Designing a nanobody against a winged helix-turn-helix protein

The target is a winged helix-turn-helix domain-containing protein, or possibly one domain of it. Its binding site lies mainly along beta strands, with neighboring loops and helices at the margins.

Target sequence: MDSQSEQILKYLQAGNALTPLEALRKFNCLRLGARIYDLRQQGYVINSLIIKDDISGKRYARYSLVSLN

Starting nanobody (VHH): EVQLLESGGGEVQPGGSLRLSCAASGFTISSYITSWYRQAPGKQREWVSTILPSGRTYYAESVKGRFTISRDNAKNTLYLQMSSLRAEDTAVYYCAKTKDRTNPYFEVDEESLYWGQGTLVTVKP

Computed backbone of the complex, before any changes:
Amino acid sequence: MDSQSEQILKYLQAGNALTPLEALRKFNCLRLGARIYDLRQQGYVINSLIIKDDISGKRYARYSLVSLN
Amino acid sequence: EVQLLESGGGEVQPGGSLRLSCAASGFTISSYITSWYRQAPGKQREWVSTILPSGRTYYAESVKGRFTISRDNAKNTLYLQMSSLRAEDTAVYYCAKTKDRTNPYFEVDEESLYWGQGTLVTVKP
């Protein structure tokens, strides 16, 4: 797992949710969806909530880690 | 007509407990995926917990071990028992229901859900 994917995983494991803009700002990550796909392939269960911004009308995902006990 | 009516919000001290209720009408609560979400002031709505028709439950990492989702099928009501509350749990809490019985668990569009009106939980500093 590369350093960027590790940073994202640790952030999610701390109980944080993450959007593409936040991933760009915090981790210099241009393709959060691809990193989430990679994490899912490794067996992490990740919730995606698709949000429509009321002002701009743009749609984006907010990701959070699912606890599997 | 589908309706979801949340209640049980209020002010509580850190470490305290609250139980939220979501009275459902217009559908049988045990037949659909139902969930709790929350929105803190100035933040985007985030997923909290989900219960499947099977009764299987899932939790966001941020609430694991502190919150319990449950339902009472006879009362057609969804619950969120919250304990060990922290300042960061301050938010409006919403219950939600999927439009279809076969919706994906964890790839959810806000517009594909029915939403309640919300109930405010404030954890005092």

Numbering is sequential along each chain and follows no antibody scheme. Initially, the binder's CDR3 loop pairs backbone to backbone with target S48 and I50, CDR2 meets target V66 to L68, and framework residues add further contacts. All structures and binding outcomes here are computational predictions, and none comes from an assay. Each round alters the parent sequence, meaning the best design so far.

Round 1. Is binding better after the CDR3 replacement F106->N, or not?

Prediction: It is far worse. Binder F106 rests against target V45, N47 and V66 while its backbone hydrogen-bonds to target S48. With asparagine, no reliable complex emerges, suggesting that a small polar side chain cannot cover this largely hydrophobic patch.

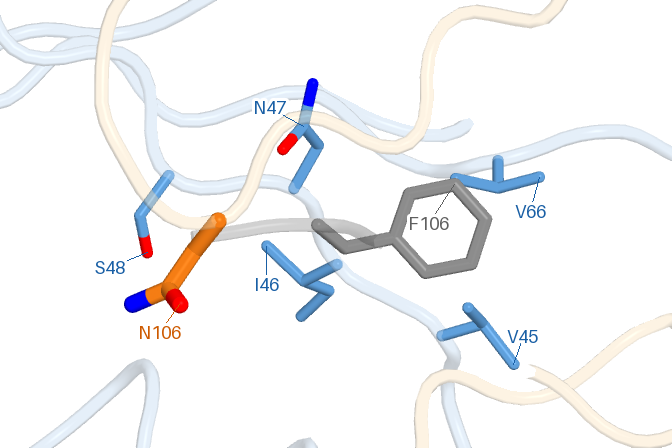
F106->N near target V45, N47, S48 and V66, with the old side chain gray, the new one orange and target residues blue. Throughout, dashed lines are the polar contacts of just the one model drawn; the discussion ignores those that don't recur across predictions.

Round 2. Does the CDR3 variant R101->P/T102->S/N103->S/P104->T represent an improvement in binding?

Prediction: No, binding is neither better nor worse. None of these positions touches the target steadily, before or after, which may explain their tolerance. Binder E110 loses contact with target L49 at no evident cost. The parent sequence stays.

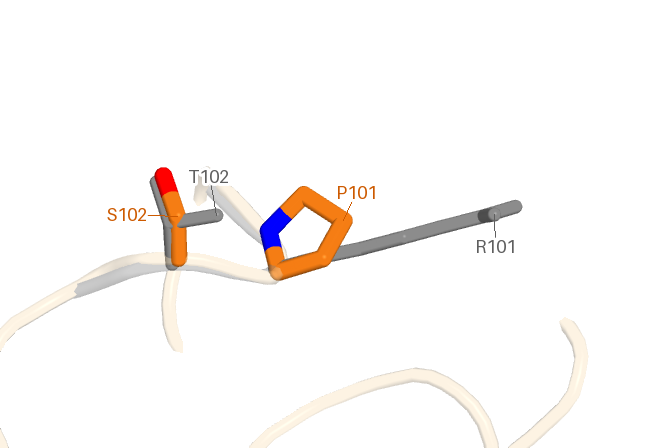
R101->P and T102->S, with no target residue close enough to draw.

Round 3. If Y105->V were made in CDR3, would binding suffer?

Prediction: No, it would improve, and V105 enters the parent sequence. Both residues only graze target N47, and binder E107 loses its salt bridge to target R40, so the contacts offer no clear reason for the gain.

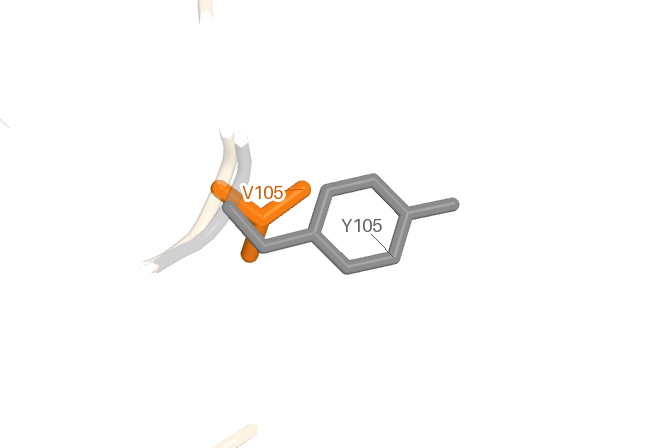
Y105->V, with no target residue near enough to show.

Round 4. How would you describe the impact of T102->L/V105->Y, both in CDR3?

Prediction: Strongly negative, most likely. Binder position 102 still has no steady contact and 105 still brushes target N47, but binder V108 stops packing against target L49. Undoing the previous gain probably contributes, although the leucine's share is unknown.

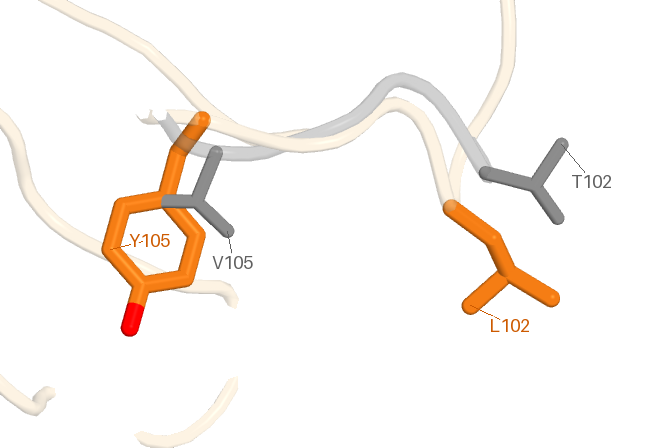
V105->Y and T102->L, with no target residue within drawing range.

Round 5. Is V108->L in CDR3 bad news for binding?

Prediction: Neither good nor bad, so valine stays. Leucine keeps the backbone hydrogen bonds to target S48 and I50 but gives up packing against target L49. Gains nearby may compensate: binder F106 adds a backbone hydrogen bond to target S48, and binder E107 regains its salt bridge to target R40.

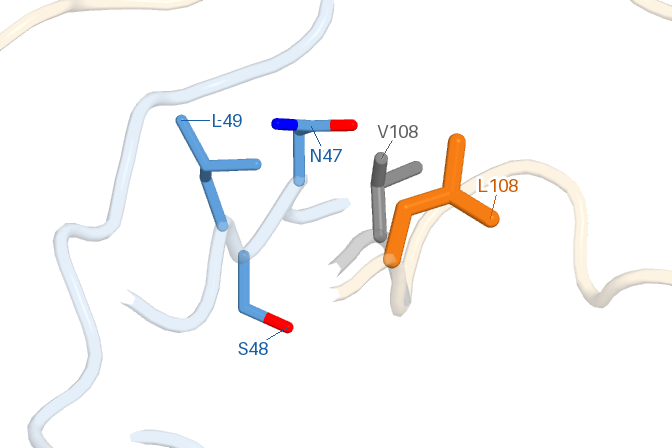
V108->L beside target N47, S48 and L49.

Round 6. Is binding better after F106->L/D109->T/E110->R/E111->K in CDR3, or not?

Prediction: It is much worse, with no dependable placement on the target. In the parent sequence, binder D109 and E111 form salt bridges with target R59, and binder E110 lies against target I51. Making this acidic stretch positive plausibly repels the arginine, though the binder's F106 ring is lost at the same time.

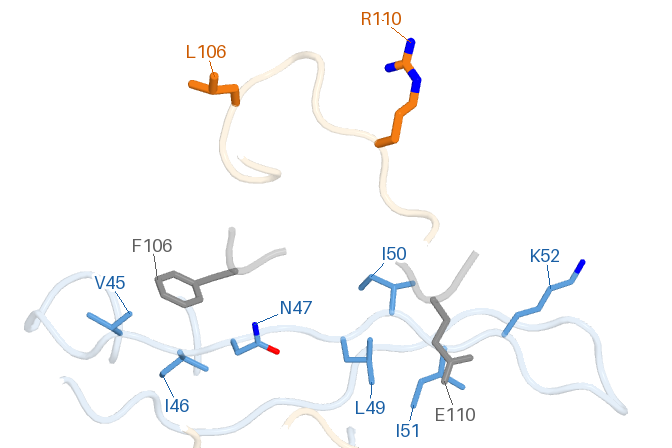
F106->L and E110->R, laid onto the parent's pose, near target V45, N47, I50 and I51.

Round 7. Does the CDR2 variant Y59->F improve binding?

Prediction: No, binding is about the same, and the replacement is not kept. Either residue hydrogen-bonds to target S67 backbone to backbone, so the tyrosine hydroxyl appears dispensable.

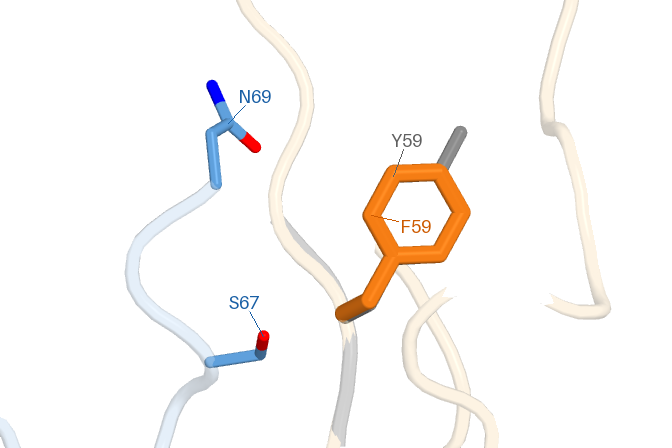
Binder Y59->F beside target S67 and N69.

Round 8. If Y58->M/E107->T were made, in CDR2 and CDR3 respectively, would binding suffer?

Prediction: Yes, severely, and the variant finds no convincing bound position. In the parent sequence, binder Y58 packs against target V66, whereas binder E107 only skims target R40 and S48. Losing the aromatic ring is the likelier cause, but neither replacement is tested alone.

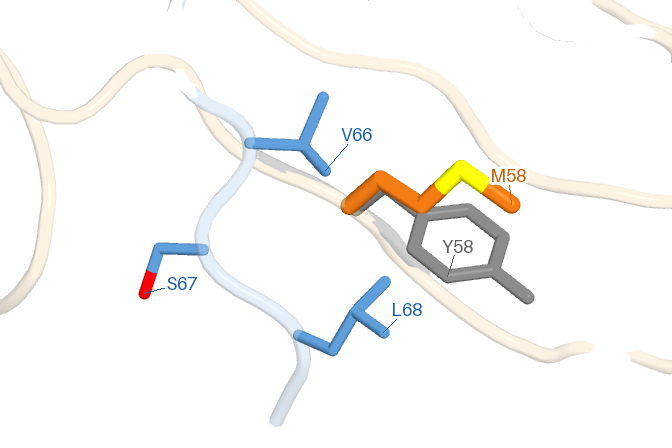
Y58->M near target V66, S67 and L68.

Round 9. What impact would you expect from Y59->R/D109->F, in CDR2 and CDR3?

Prediction: Positive, most likely, and both join the parent sequence. Binder R59 keeps the backbone pairing with target S67, adding packing and another hydrogen bond to that residue's backbone. Binder F109 still touches target I50 and trades the salt bridge with target R59 for packing, as aromatic rings often do well beside arginine. Either could supply the gain, which comes although binder Q44 and E110 lose packing against target R62 and L49, respectively.

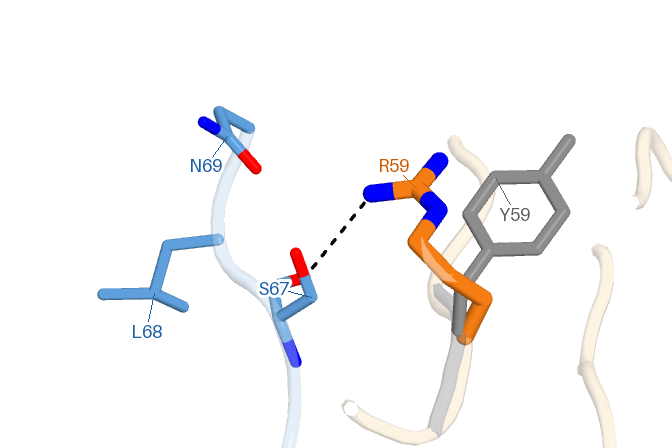
Binder Y59->R beside target S67, L68 and N69.

Round 10. Does F106->L/E111->D in CDR3 spell bad news for binding?

Prediction: Yes, binding worsens. Binder D111 preserves the salt bridge to target R59. Binder L106 retains contact with target N47, S48 and V66 but no longer reaches V45, so thinner coverage of the patch is the probable cost.

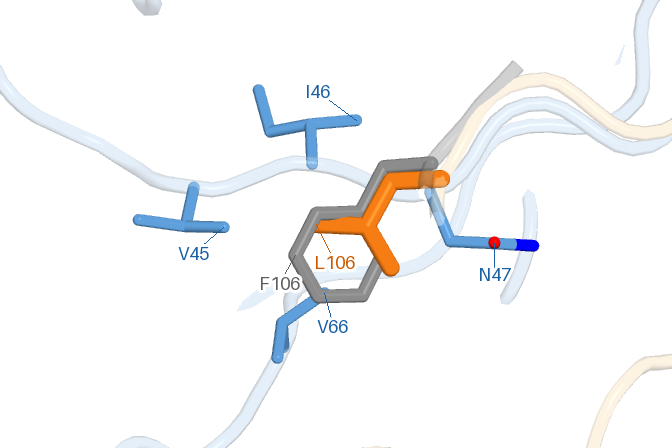
F106->L near target V45, I46, N47 and V66.

Round 11. Is binding better after R59->Q/F106->M/F109->Y/E111->P, spanning CDR2 and CDR3, or not?

Prediction: It is far worse. Binder Q59 loses the extra hydrogen bond to target S67, binder M106 misses target V45, and binder P111 cannot form the salt bridge to target R59. These losses seem to outweigh a new hydrogen bond from binder Y109 to target R59 and renewed packing of binder E110 against target L49.

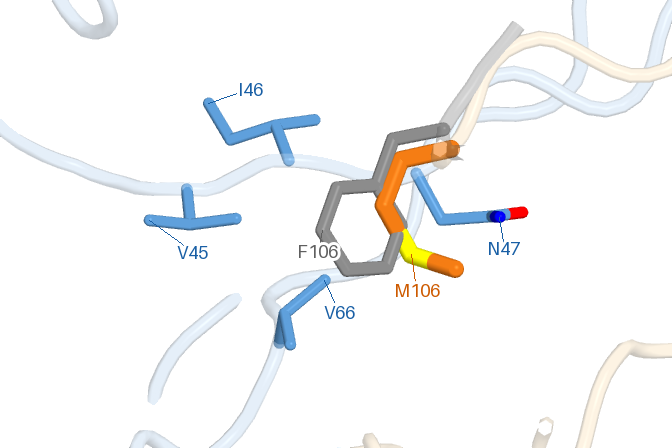
F106->M near target V45, I46, N47 and V66.

Round 12. Does I29->V/F106->L, in CDR1 and CDR3, represent an improvement?

Prediction: No, a regression. Binder position 29 makes no lasting target contact with either side chain. Binder L106 again loses target V45 while keeping N47 and V66, which points once more to an incompletely covered patch.

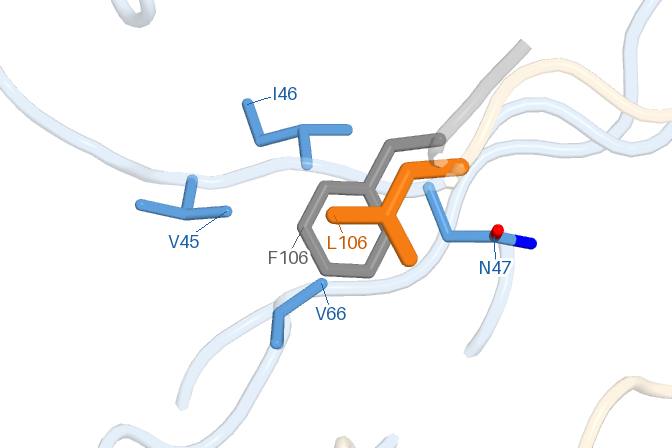
F106->L beside target V45, I46, N47 and V66.

Round 13. If P104->N/V105->W/F106->L/E111->D were made in CDR3, would binding suffer?

Prediction: No, it would improve, and all four enter the parent sequence. Where valine only grazed target N47, binder W105 makes a backbone hydrogen bond to it and packs against target V66. Binder L106 now covers target V45 instead of N47 and V66, and binder D111 keeps its salt bridge. In the framework, binder E46 gains contact with target A17 and a salt bridge to target R62, though binder K43 brings a like charge near that arginine.

Only the replacements at 104 and 105 distinguish this variant from round 10. Since binder N104 has no steady contact, a reasonable inference is that tryptophan and leucine share the patch that phenylalanine covered.

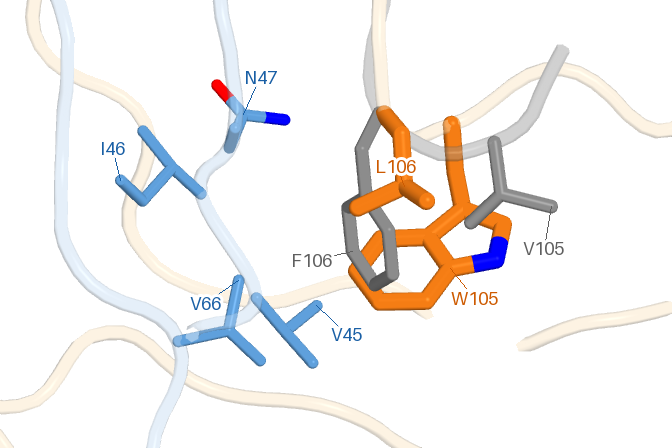
F106->L and V105->W near target V45, I46, N47 and V66.

Round 14. How would you describe the impact of R59->Y/L106->G/F109->D/D111->E, across CDR2 and CDR3?

Prediction: Very negative, most likely, with no trustworthy complex. Three replacements restore starting residues, undoing round 9's changes beside target S67 and R59 among other things. Glycine at binder 106 leaves no side chain for target V45 and may loosen the backbone paired with target S48. It is the main suspect, but is not isolated.

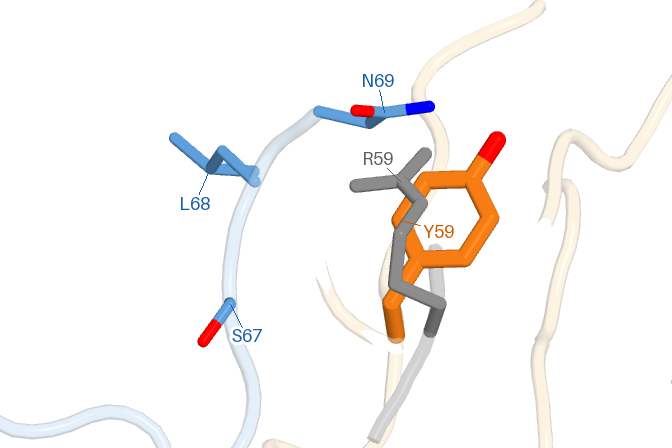
Binder R59->Y beside target S67, L68 and N69.

Round 15. Is the CDR1 replacement I29->V, on its own, bad news for binding?

Prediction: Neither good nor bad, and the parent sequence stands. Neither residue engages the target steadily. This supports attributing round 12's loss to F106->L, although the parent sequence has since changed.

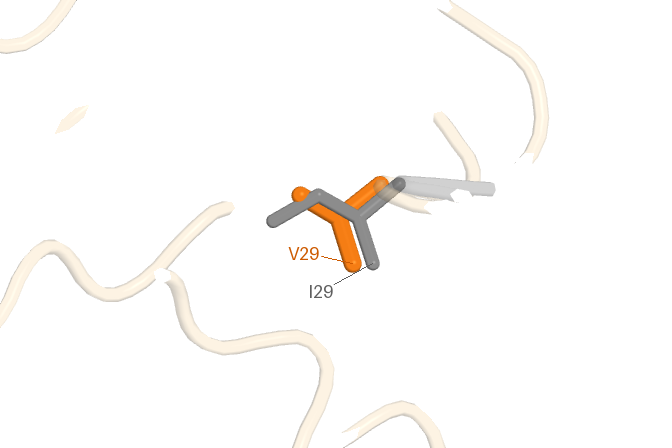
I29->V, with no target residue close enough to draw.

Round 16. Is binding better after D100->G in CDR3, or not?

Prediction: Not better, but essentially unchanged, so aspartate stays. Neither residue holds a steady target contact, and the loss of packing between binder E46 and target A17 appears to matter little.

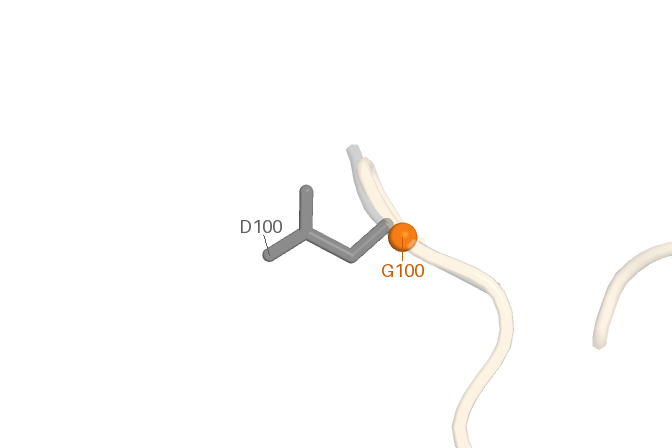
D100->G, with no target residue near enough to show.

Round 17. Does the CDR3 variant W105->H/L106->E/E110->F/D111->W represent an improvement?

Prediction: No, a large regression, with no credible binding pose. The variant removes the tryptophan from target V66, puts a charge where leucine met target V45, and discards the acids that touched target I51 and R59. Any of these could contribute.

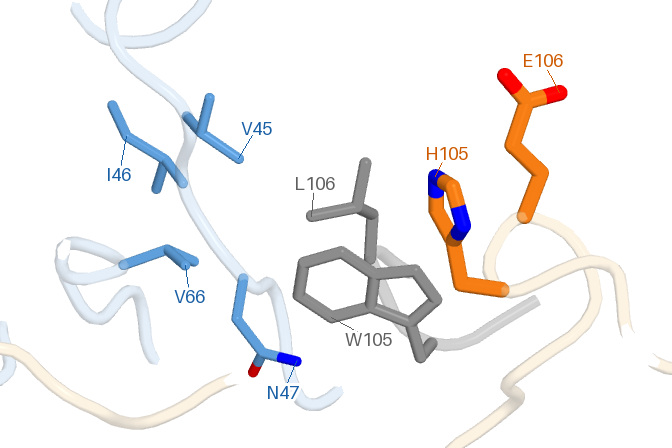
L106->E and W105->H, laid onto the parent's pose, near target V45, N47 and V66.

The best design is that of round 13, which is predicted to bind far better than the start and has a confidently modelled interface. It carries Y59->R/P104->N/Y105->W/F106->L/D109->F/E111->D.

Final sequence: EVQLLESGGGEVQPGGSLRLSCAASGFTISSYITSWYRQAPGKQREWVSTILPSGRTYRAESVKGRFTISRDNAKNTLYLQMSSLRAEDTAVYYCAKTKDRTNNWLEVFEDSLYWGQGTLVTVKP

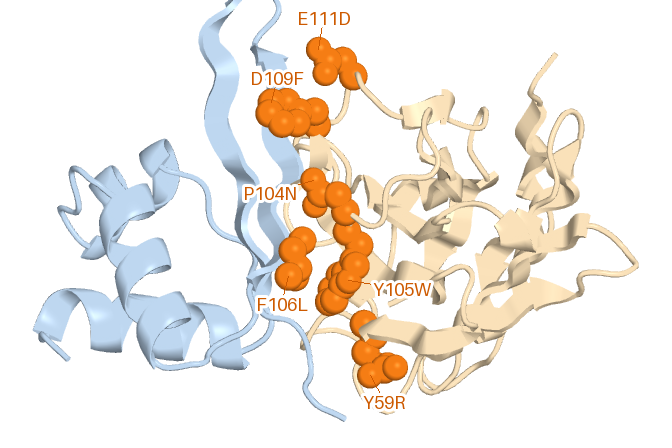
The final complex, with the target pale blue, the binder pale orange and side chains that differ from the start as orange spheres.

The predictions favor a binder whose CDR3 backbone, at 106, 108 and 110, pairs with target S48 and I50, and whose hydrophobic side chains cover both target V45 and V66. Phenylalanine at binder 106 provides that cover, as does leucine when accompanied by N104 and W105. Binder 108 accepts valine or leucine. Toward target R59, the favored arrangement is phenylalanine at binder 109 and an acid at 111.

In CDR2, the predictions favor keeping Y58 against target V66 and placing arginine at 59 beside target S67, although that arginine's benefit is seen only together with F109. Binder framework residues Y37, Q44, E46, W47 and E61 supply further packing and polar contacts, but are never varied. Binder positions 29 and 100 to 104 offer no steady contact. The predictions argue against small or polar residues at binder 106, leucine or methionine there without a supporting neighbor, and stripping the acids from 110 and 111, with the caution that most of this evidence comes from combined replacements.